# Mutating a nanobody against an Enterobacteriaceae secreted protein

The target is a putative secreted protein from Enterobacteriaceae, or possibly one domain of it.

Target sequence: MAIAFRIIAGRDDQSVALLAWPIAWGETGVMSFMIDQQDRVYQANLGEESAAKAQEITRFTPDADAGWQVAEP

Starting nanobody, numbered sequentially along the chain: QVQLQESGGGLVQAGGSLRLSCAASGFTSSFKIDGWYRQAPGKEREFVAWILRKGSAIYADSVKGRFTISRDNAKNTVYLQMNSLKPEDTAVYYCARLVLEGLQLYDYWGQGTQVTVSS

This is the structural model for those sequences.
């Protein structure tokens, strides 16, 4: 699979979100994504450490200071 | 007995167009993301496009503006319209569906369809 996925906690205690990241940054993809149950999508370029950084993410808090921005259609 | 089956691949000249189809059957989950991936000889399988549960689309930068993913719910079919094709688009194209069942994520894949773009 070119992109890995994991369930994370949503913005509140009663929701979930999807976290996606490239298995091989630069080869199978560049951007990581957070997707909530309303199809709101945020993206970030987490770089070569994308997989390691993704494993630390447990909640849908797309922080702009960490590089998360709304993904445009 | 869930199944995904791709069709529509073939040989096309650079600058041409193809429309790929992915027929889905046997799925009952309401949470799903459909997508297209591709794999060229000697390379890793790469992300091409997703269509989300409510119909929003996400594209890889290399195909943005040239490819369009769409869904026909009545036919249980996902499409990839590929325009302005280039030799570097040559690959086996796979459709995939990601579903959430309970607390588990499952990915299902088709068998692939060959797209060859000649210069």
């Amino acid at each position: 699979m070119a992109i890995a996925f994991r369930i994370i906690a949503g913005r509140d205690d009663q929701s979930v979100a999807l976290l996606a990241w490239p298995i091989a940054w630069g080869e199978t993809g560049v951007m990581s994504f957070m997707i909530d149950q309303q199809d709101r999508v945020y993206q970030a370029n987490l770089g070569e450490e994308s997989a390691a950084k993704a494993q630390e993410i447990t909640r849908f808090t797309p922080d702009a200071d960490a590089g998360w921005q709304v993904a445009e259609p | 007995q869930v199944q995904l089956q791709e069709s529509g691949g073939g040989l096309v000249q650079a600058g041409g167009s193809l429309r790929l189809s992915c027929a889905a059957s046997g799925f009952t989950s309401s949470f799903k993301i459909d997508g297209w991936y591709r794999q060229a000889p000697g390379k890793e399988r790469e992300f091409v496009a997703w269509i989300l549960r409510k119909g929003s689309a996400i594209y890889a930068d290399s195909v943005k503006g040239r490819f369009t993913i769409s869904r026909d719910n009545a036919k249980n079919t996902v499409y990839l319209q590929m325009n302005s094709l280039k030799p570097e688009d040559t690959a086996v194209y796979y459709c995939a569906r990601l579903v959430l069942e309970g607390l588990q994520l499952y990915d299902y894949w088709g068998q692939g369809t060959q797209v060859t773009v000649s210069s």

Every structure and every effect on binding described here comes from a computational prediction, and none has been measured.

1. Consider Arg53Gln together with Asp107Leu, a pair predicted to worsen binding. In the starting nanobody, Arg53 of CDR2 hydrogen-bonds to the backbone of target Gln37, and its own backbone bonds to target Asp39. Asp107 of CDR3 rests against target Met1. The mutant cannot be placed reliably on the target, and this candidate cannot separate the effects of the two mutations. The starting design remains the parent sequence, the best so far, on which the next candidate is built.

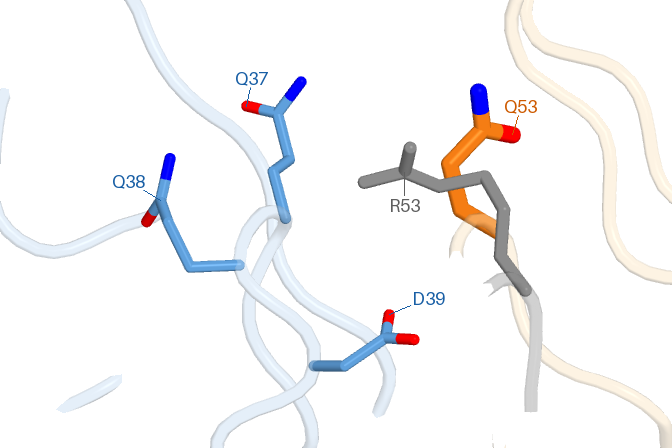
Arg53Gln is shown with the old side chain in gray, the new one in orange, and target Gln37, Gln38 and Asp39 in blue. Only one of the repeated predictions is pictured each time, with dashes for its possible hydrogen bonds; only those that persist from model to model count as bonds in the text.

2. Against the parent sequence, Phe31Tyr wins on predicted binding by a wide margin. Phe31, in CDR1, has no consistent partner on the target, whereas tyrosine just grazes target Leu18. The mutation keeps the aromatic ring and adds a hydroxyl, which may suit a partly exposed position at the rim of the interface. So light a contact does not explain the size of the gain, however. Tyr31 is carried forward.

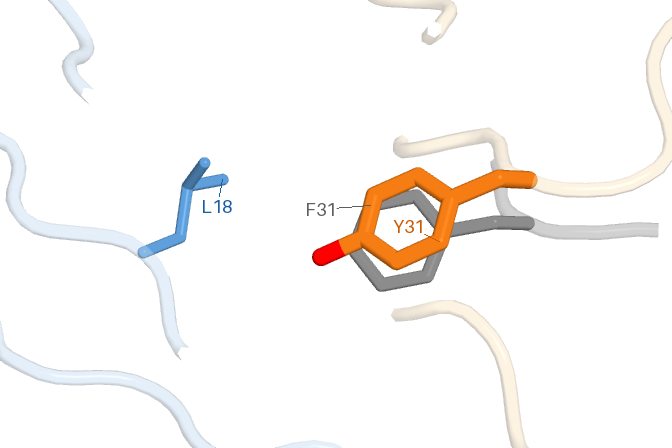
Phe31Tyr is shown beside target Leu18.

3. The Tyr31Arg variant is dropped, as it is predicted to bind far worse. Tyrosine's light touch on target Leu18 gives way to a complex with no dependable arrangement. A flexible, positively charged side chain is probably a poor substitute for a ring beside this leucine.

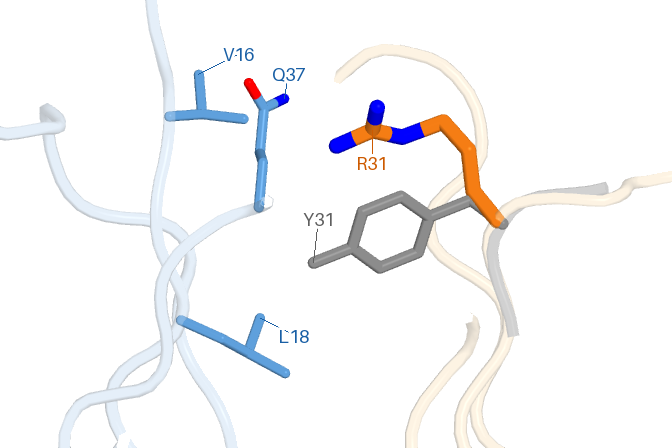
Tyr31Arg is laid onto the parent's pose, with target Val16, Leu18 and Gln37.

4. Under Ile33Val, the predicted affinity moves sharply downward. Ile33 of CDR1 only brushes target Leu18 and Ile35, yet with valine the model finds no convincing placement for the nanobody. Valine is also branched and nonpolar but is one carbon smaller, so reach toward these hydrophobic residues may matter more than the faint contacts suggest. Ile33 stays.

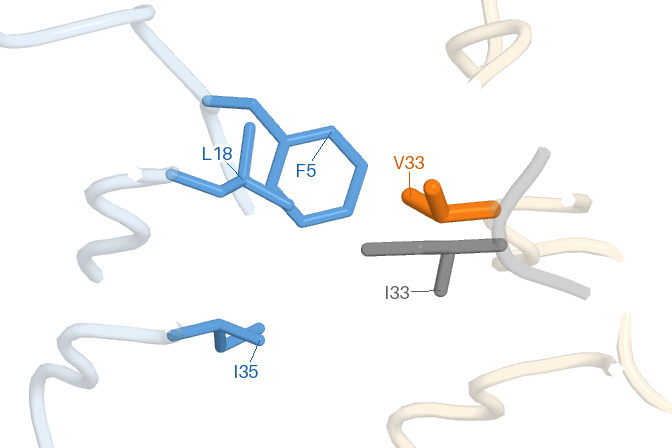
Ile33Val is shown with target Phe5, Leu18 and Ile35.

5. With Asp107Ile in place, predicted binding falls steeply. In the parent sequence, this CDR3 aspartate makes only marginal contact with target Met1, and with isoleucine the binding geometry becomes uncertain. A nonpolar residue might seem a natural neighbor for methionine, so the contacts do not explain the loss. Asp107 is retained.

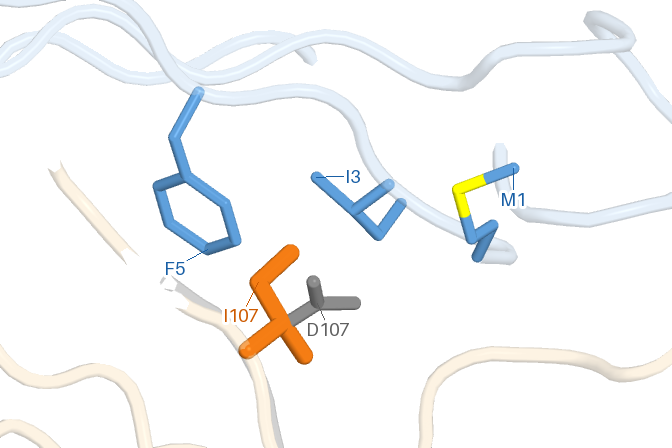
Asp107Ile is laid onto the parent's pose, with target Met1, Ile3 and Phe5.

6. Per the model, binding after Leu105Arg moves downward relative to the parent sequence. Leu105 of CDR3 nestles against target Phe5, Arg6, Ile7 and Leu18. Arginine still lies against Phe5 and Ile7 and adds a hydrogen bond to the Phe5 backbone, but it gives up Arg6 and Leu18. Elsewhere, binder Tyr31 gains contact with target Gln37, and binder Ile33 and Trp50 with target Ile35. In the nanobody framework, Tyr37 loses target Ala2, Glu46 loses target Thr28, and Phe47 loses its backbone hydrogen bond to that threonine. The gains apparently fail to repay these losses and the cost of placing a charge on a largely hydrophobic patch. Leu105 stays.

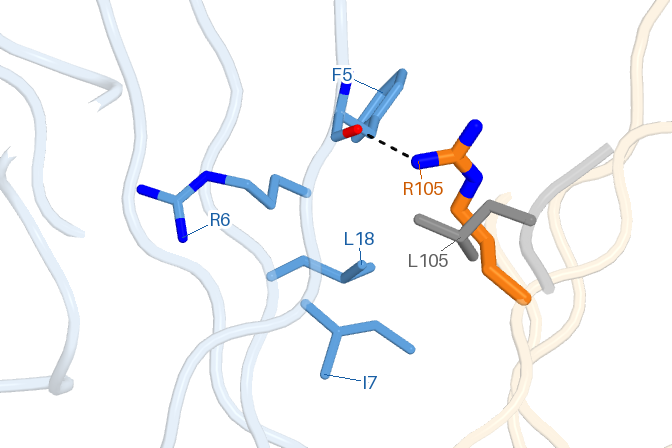
Leu105Arg is shown with target Phe5, Arg6, Ile7 and Leu18.

7. Consider Trp50Ser, which is predicted to weaken binding greatly. Trp50 of CDR2 spreads its indole ring across target Ile3, Phe5, Ala20 and Phe33, all nonpolar residues in strands. The serine mutant has no trustworthy modelled complex. A small polar side chain presumably leaves this broad surface uncovered, and the parent sequence keeps Trp50.

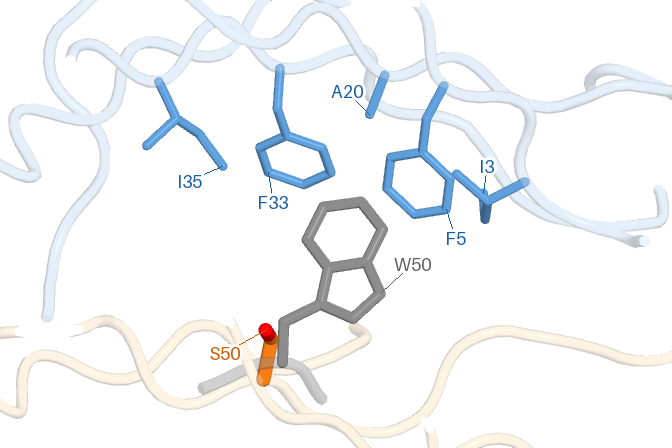
Trp50Ser is shown with target Ile3, Phe5, Ala20, Phe33 and Ile35.

8. Against the parent sequence, Asp107Gly loses heavily on predicted binding. Glycine removes the side chain at a position that skims target Met1, and the model no longer settles on a binding mode. Since both a bulky nonpolar side chain and no side chain fare badly, something particular to aspartate may be needed. The mutation is discarded.

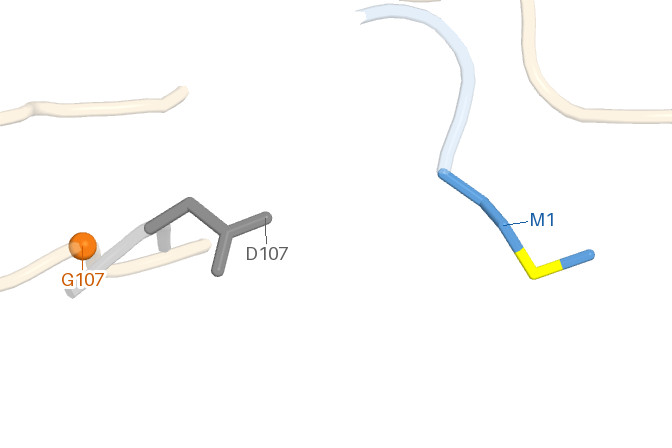
Asp107Gly is shown beside target Met1.

9. The Gly55His variant is set aside, with far worse predicted binding. Gly55 of CDR2 hydrogen-bonds through its backbone to target Asp39, while the histidine mutant cannot be positioned with confidence. Glycine allows backbone angles that other residues adopt only with strain. Histidine may therefore distort or crowd the loop that presents this bond.

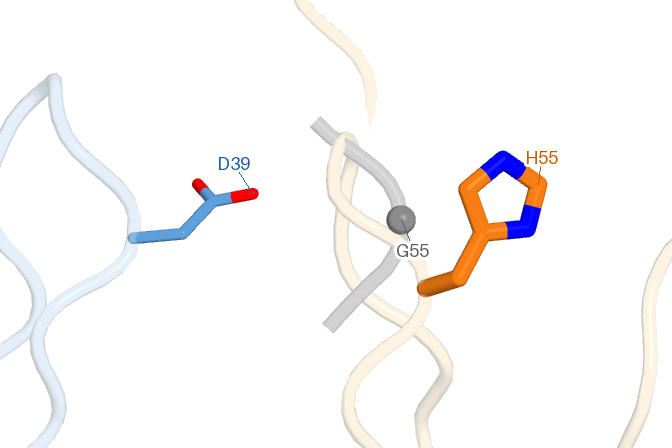
Gly55His is shown beside target Asp39.

10. Under Leu100Asn, the computed affinity drops a long way. Leu100 of CDR3 sits against target Ile7, a simple pairing of aliphatic side chains, and no reliable complex emerges with asparagine. The two residues are similar in size, which points to polarity as the likely problem: an amide gives up bonds to water and gets none back from an isoleucine side chain. Leu100 stays.

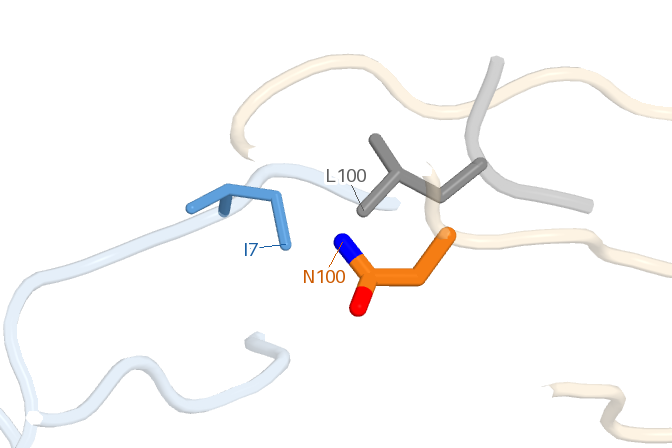
Leu100Asn is shown beside target Ile7.

11. With Asp107Ala in place, modelled binding falls sharply. The aspartate's slight contact with target Met1 is again replaced by an uncertain interface. Isoleucine, glycine and alanine differ in size and flexibility, but all lack the carboxylate. That group may help hold CDR3 in shape, although the target contacts cannot establish this. The parent sequence is unchanged.

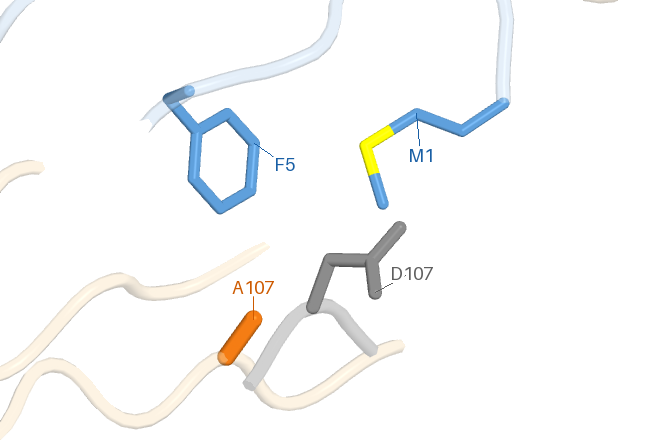
Asp107Ala is shown with target Met1 and Phe5.

12. Per the model, binding after Trp50Val moves far below that of the parent sequence. Tryptophan covers target Ile3, Phe5, Ala20 and Phe33, whereas valine leaves the nanobody without a well-defined position. Read alongside the serine result, this suggests that being nonpolar is not enough and that the site needs a large, flat side chain. Trp50 is kept.

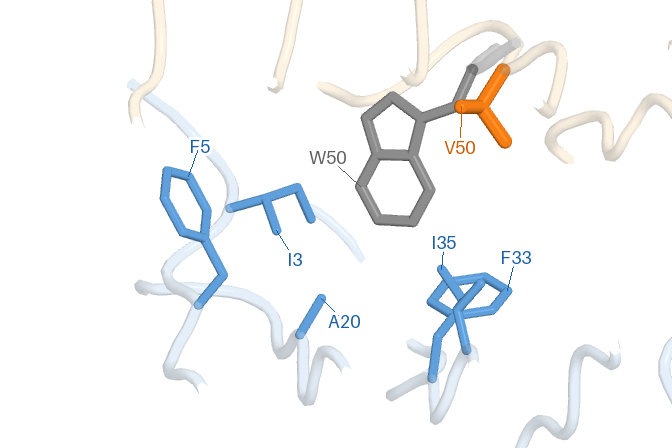
Trp50Val is shown with target Ile3, Phe5, Ala20, Phe33 and Ile35.

13. Consider Leu98Arg, which is expected to make binding much worse. Leu98 of CDR3 leans on target Phe5, the same residue that binder Trp50 and Leu105 touch. The arginine complex is too uncertain for its contacts to be read, but burying a charge in this hydrophobic cluster would plausibly be costly. Leu98 stays.

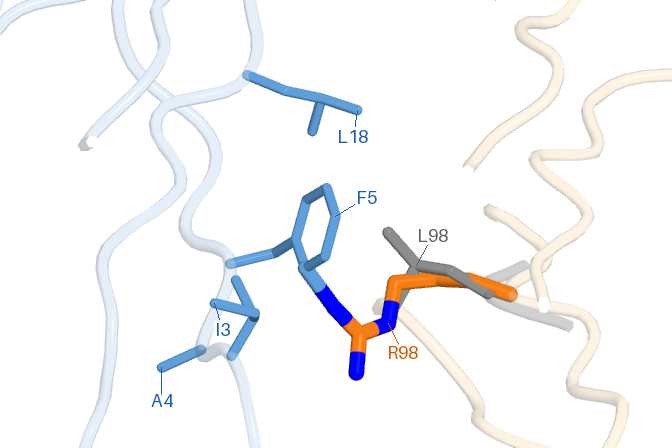
Leu98Arg is shown with target Ile3, Ala4, Phe5 and Leu18.

14. Against the parent sequence, Arg53Asp wins decisively on predicted binding. The arginine's hydrogen bond to the backbone of target Gln37 disappears, and the aspartate makes only light contact with target Asp39. Meanwhile, binder Tyr31 comes to rest on target Gln37, and binder Trp50 extends its packing to target Ile35. Charge alone would argue against placing one aspartate near another. A possible reading is that the shorter side chain lets neighboring residues seat more closely. Asp53 joins Tyr31 in the parent sequence.

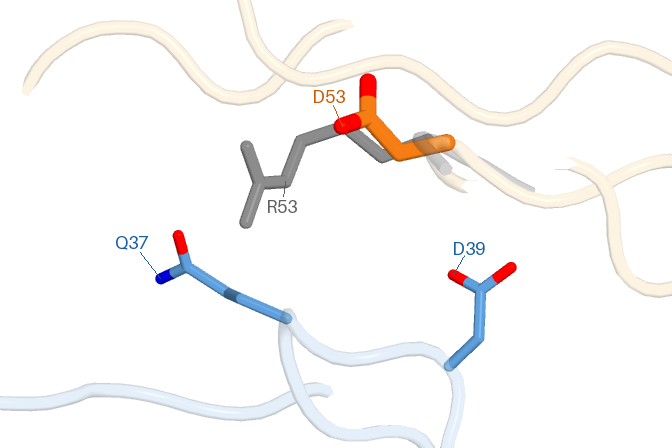
Arg53Asp is shown with target Gln37 and Asp39.

15. The variant combining Ile58Val and Tyr59Phe is a keeper, predicted to bind the target better. Both CDR2 positions retain their partners: Val58 lies against target Phe33 and Val41 as isoleucine does, and Phe59 grazes target Pro73 as tyrosine does. The new contact is elsewhere, between binder Phe47 and target Phe33. Trimming these side chains may allow a closer fit, but neither mutation can be credited alone. Both are carried forward.

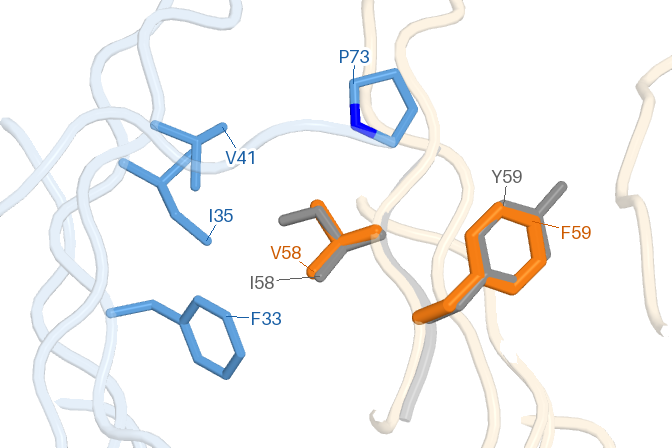
Ile58Val and Tyr59Phe are shown with target Phe33, Ile35, Val41 and Pro73.

16. Under Leu105Phe, the predicted affinity moves downward. Phenylalanine meets the same target residues as leucine, namely Phe5, Arg6, Ile7 and Leu18, but the backbone hydrogen bond from binder Asp53 to target Asp39 is lost. Both phenylalanine and arginine are larger than leucine, and both cost contacts elsewhere. Extra bulk here may thus shift the nanobody on the target. Leu105 is retained.

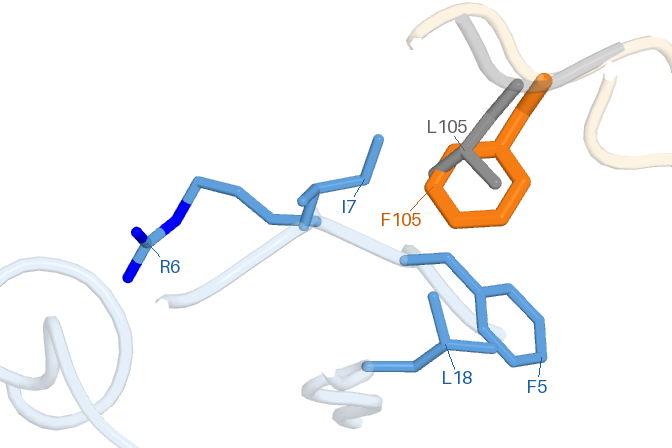
Leu105Phe is shown with target Phe5, Arg6, Ile7 and Leu18.

17. With Tyr31Arg and Leu52Arg in place, predicted binding falls a great deal. In the parent sequence, Tyr31 rests on target Gln37, and Leu52 of CDR2 lies against target Ile35 and Asp39. The double mutant yields no credible bound arrangement, even though an arginine at position 52 could in principle pair with that aspartate. Tyr31Arg alone is very damaging in candidate 3 and could account for this result, so the effect of Leu52Arg remains unknown. Neither is kept.

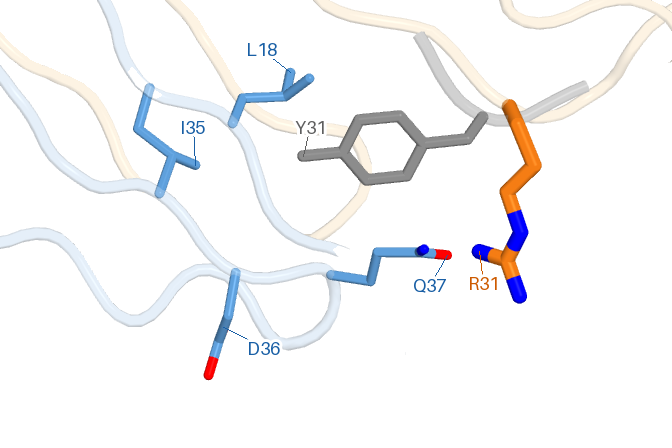
Tyr31Arg is laid onto the parent's pose, with target Leu18, Ile35, Asp36 and Gln37.

The best design overall is candidate 15, which carries Phe31Tyr, Arg53Asp, Ile58Val and Tyr59Phe. It is predicted to bind far better than the starting nanobody, and its interface is modelled with confidence.

Final sequence: QVQLQESGGGLVQAGGSLRLSCAASGFTSSYKIDGWYRQAPGKEREFVAWILDKGSAVFADSVKGRFTISRDNAKNTVYLQMNSLKPEDTAVYYCARLVLEGLQLYDYWGQGTQVTVSS

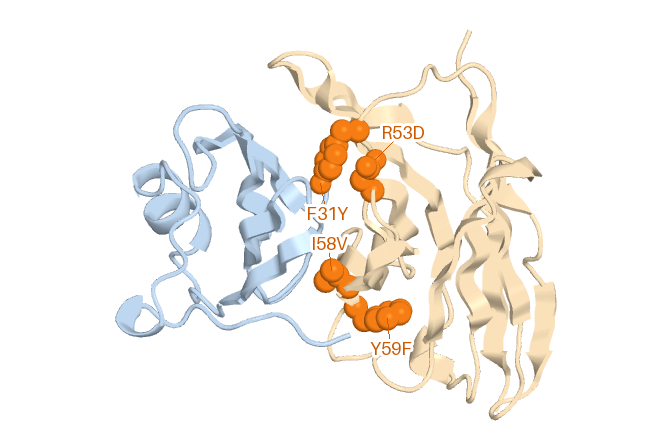
The whole final complex is shown with the target in pale blue, the binder in pale orange, and the side chains that differ from the start as orange spheres.

Against this target, the predictions favor a binder that covers the nonpolar strand residues with closely fitted hydrophobic side chains. Binder position 50 calls for a large aromatic, with tryptophan spanning target Ile3, Phe5, Phe33 and Ile35. Binder Phe47, Leu52 and Val58 extend that cover, and isoleucine is preferred to valine at binder position 33. In CDR3, leucine is favored at position 98 against target Phe5, at 100 against target Ile7, and at 105 against both of these along with target Arg6 and Leu18.

Around this core, the favored design hydrogen-bonds to target Asp39 through the backbone of binder residues 53 to 56, with aspartate preferred to arginine at 53 and glycine kept at 55. It also places binder Tyr31 against target Gln37, pairs binder Val58 with Phe59, and retains binder Asp107 beside target Met1. Framework residues add contacts with target Met1, Ala2, Glu27, Thr28 and Glu72.

The predictions argue against shrinking binder positions 33 or 50, enlarging 55 or 105, making 100 polar, putting arginine at 31, 98 or 105, or replacing Asp107 with glycine or a nonpolar residue. They also caution against treating a light contact as free to change, since some of the largest predicted effects arise at residues that hardly reach the target.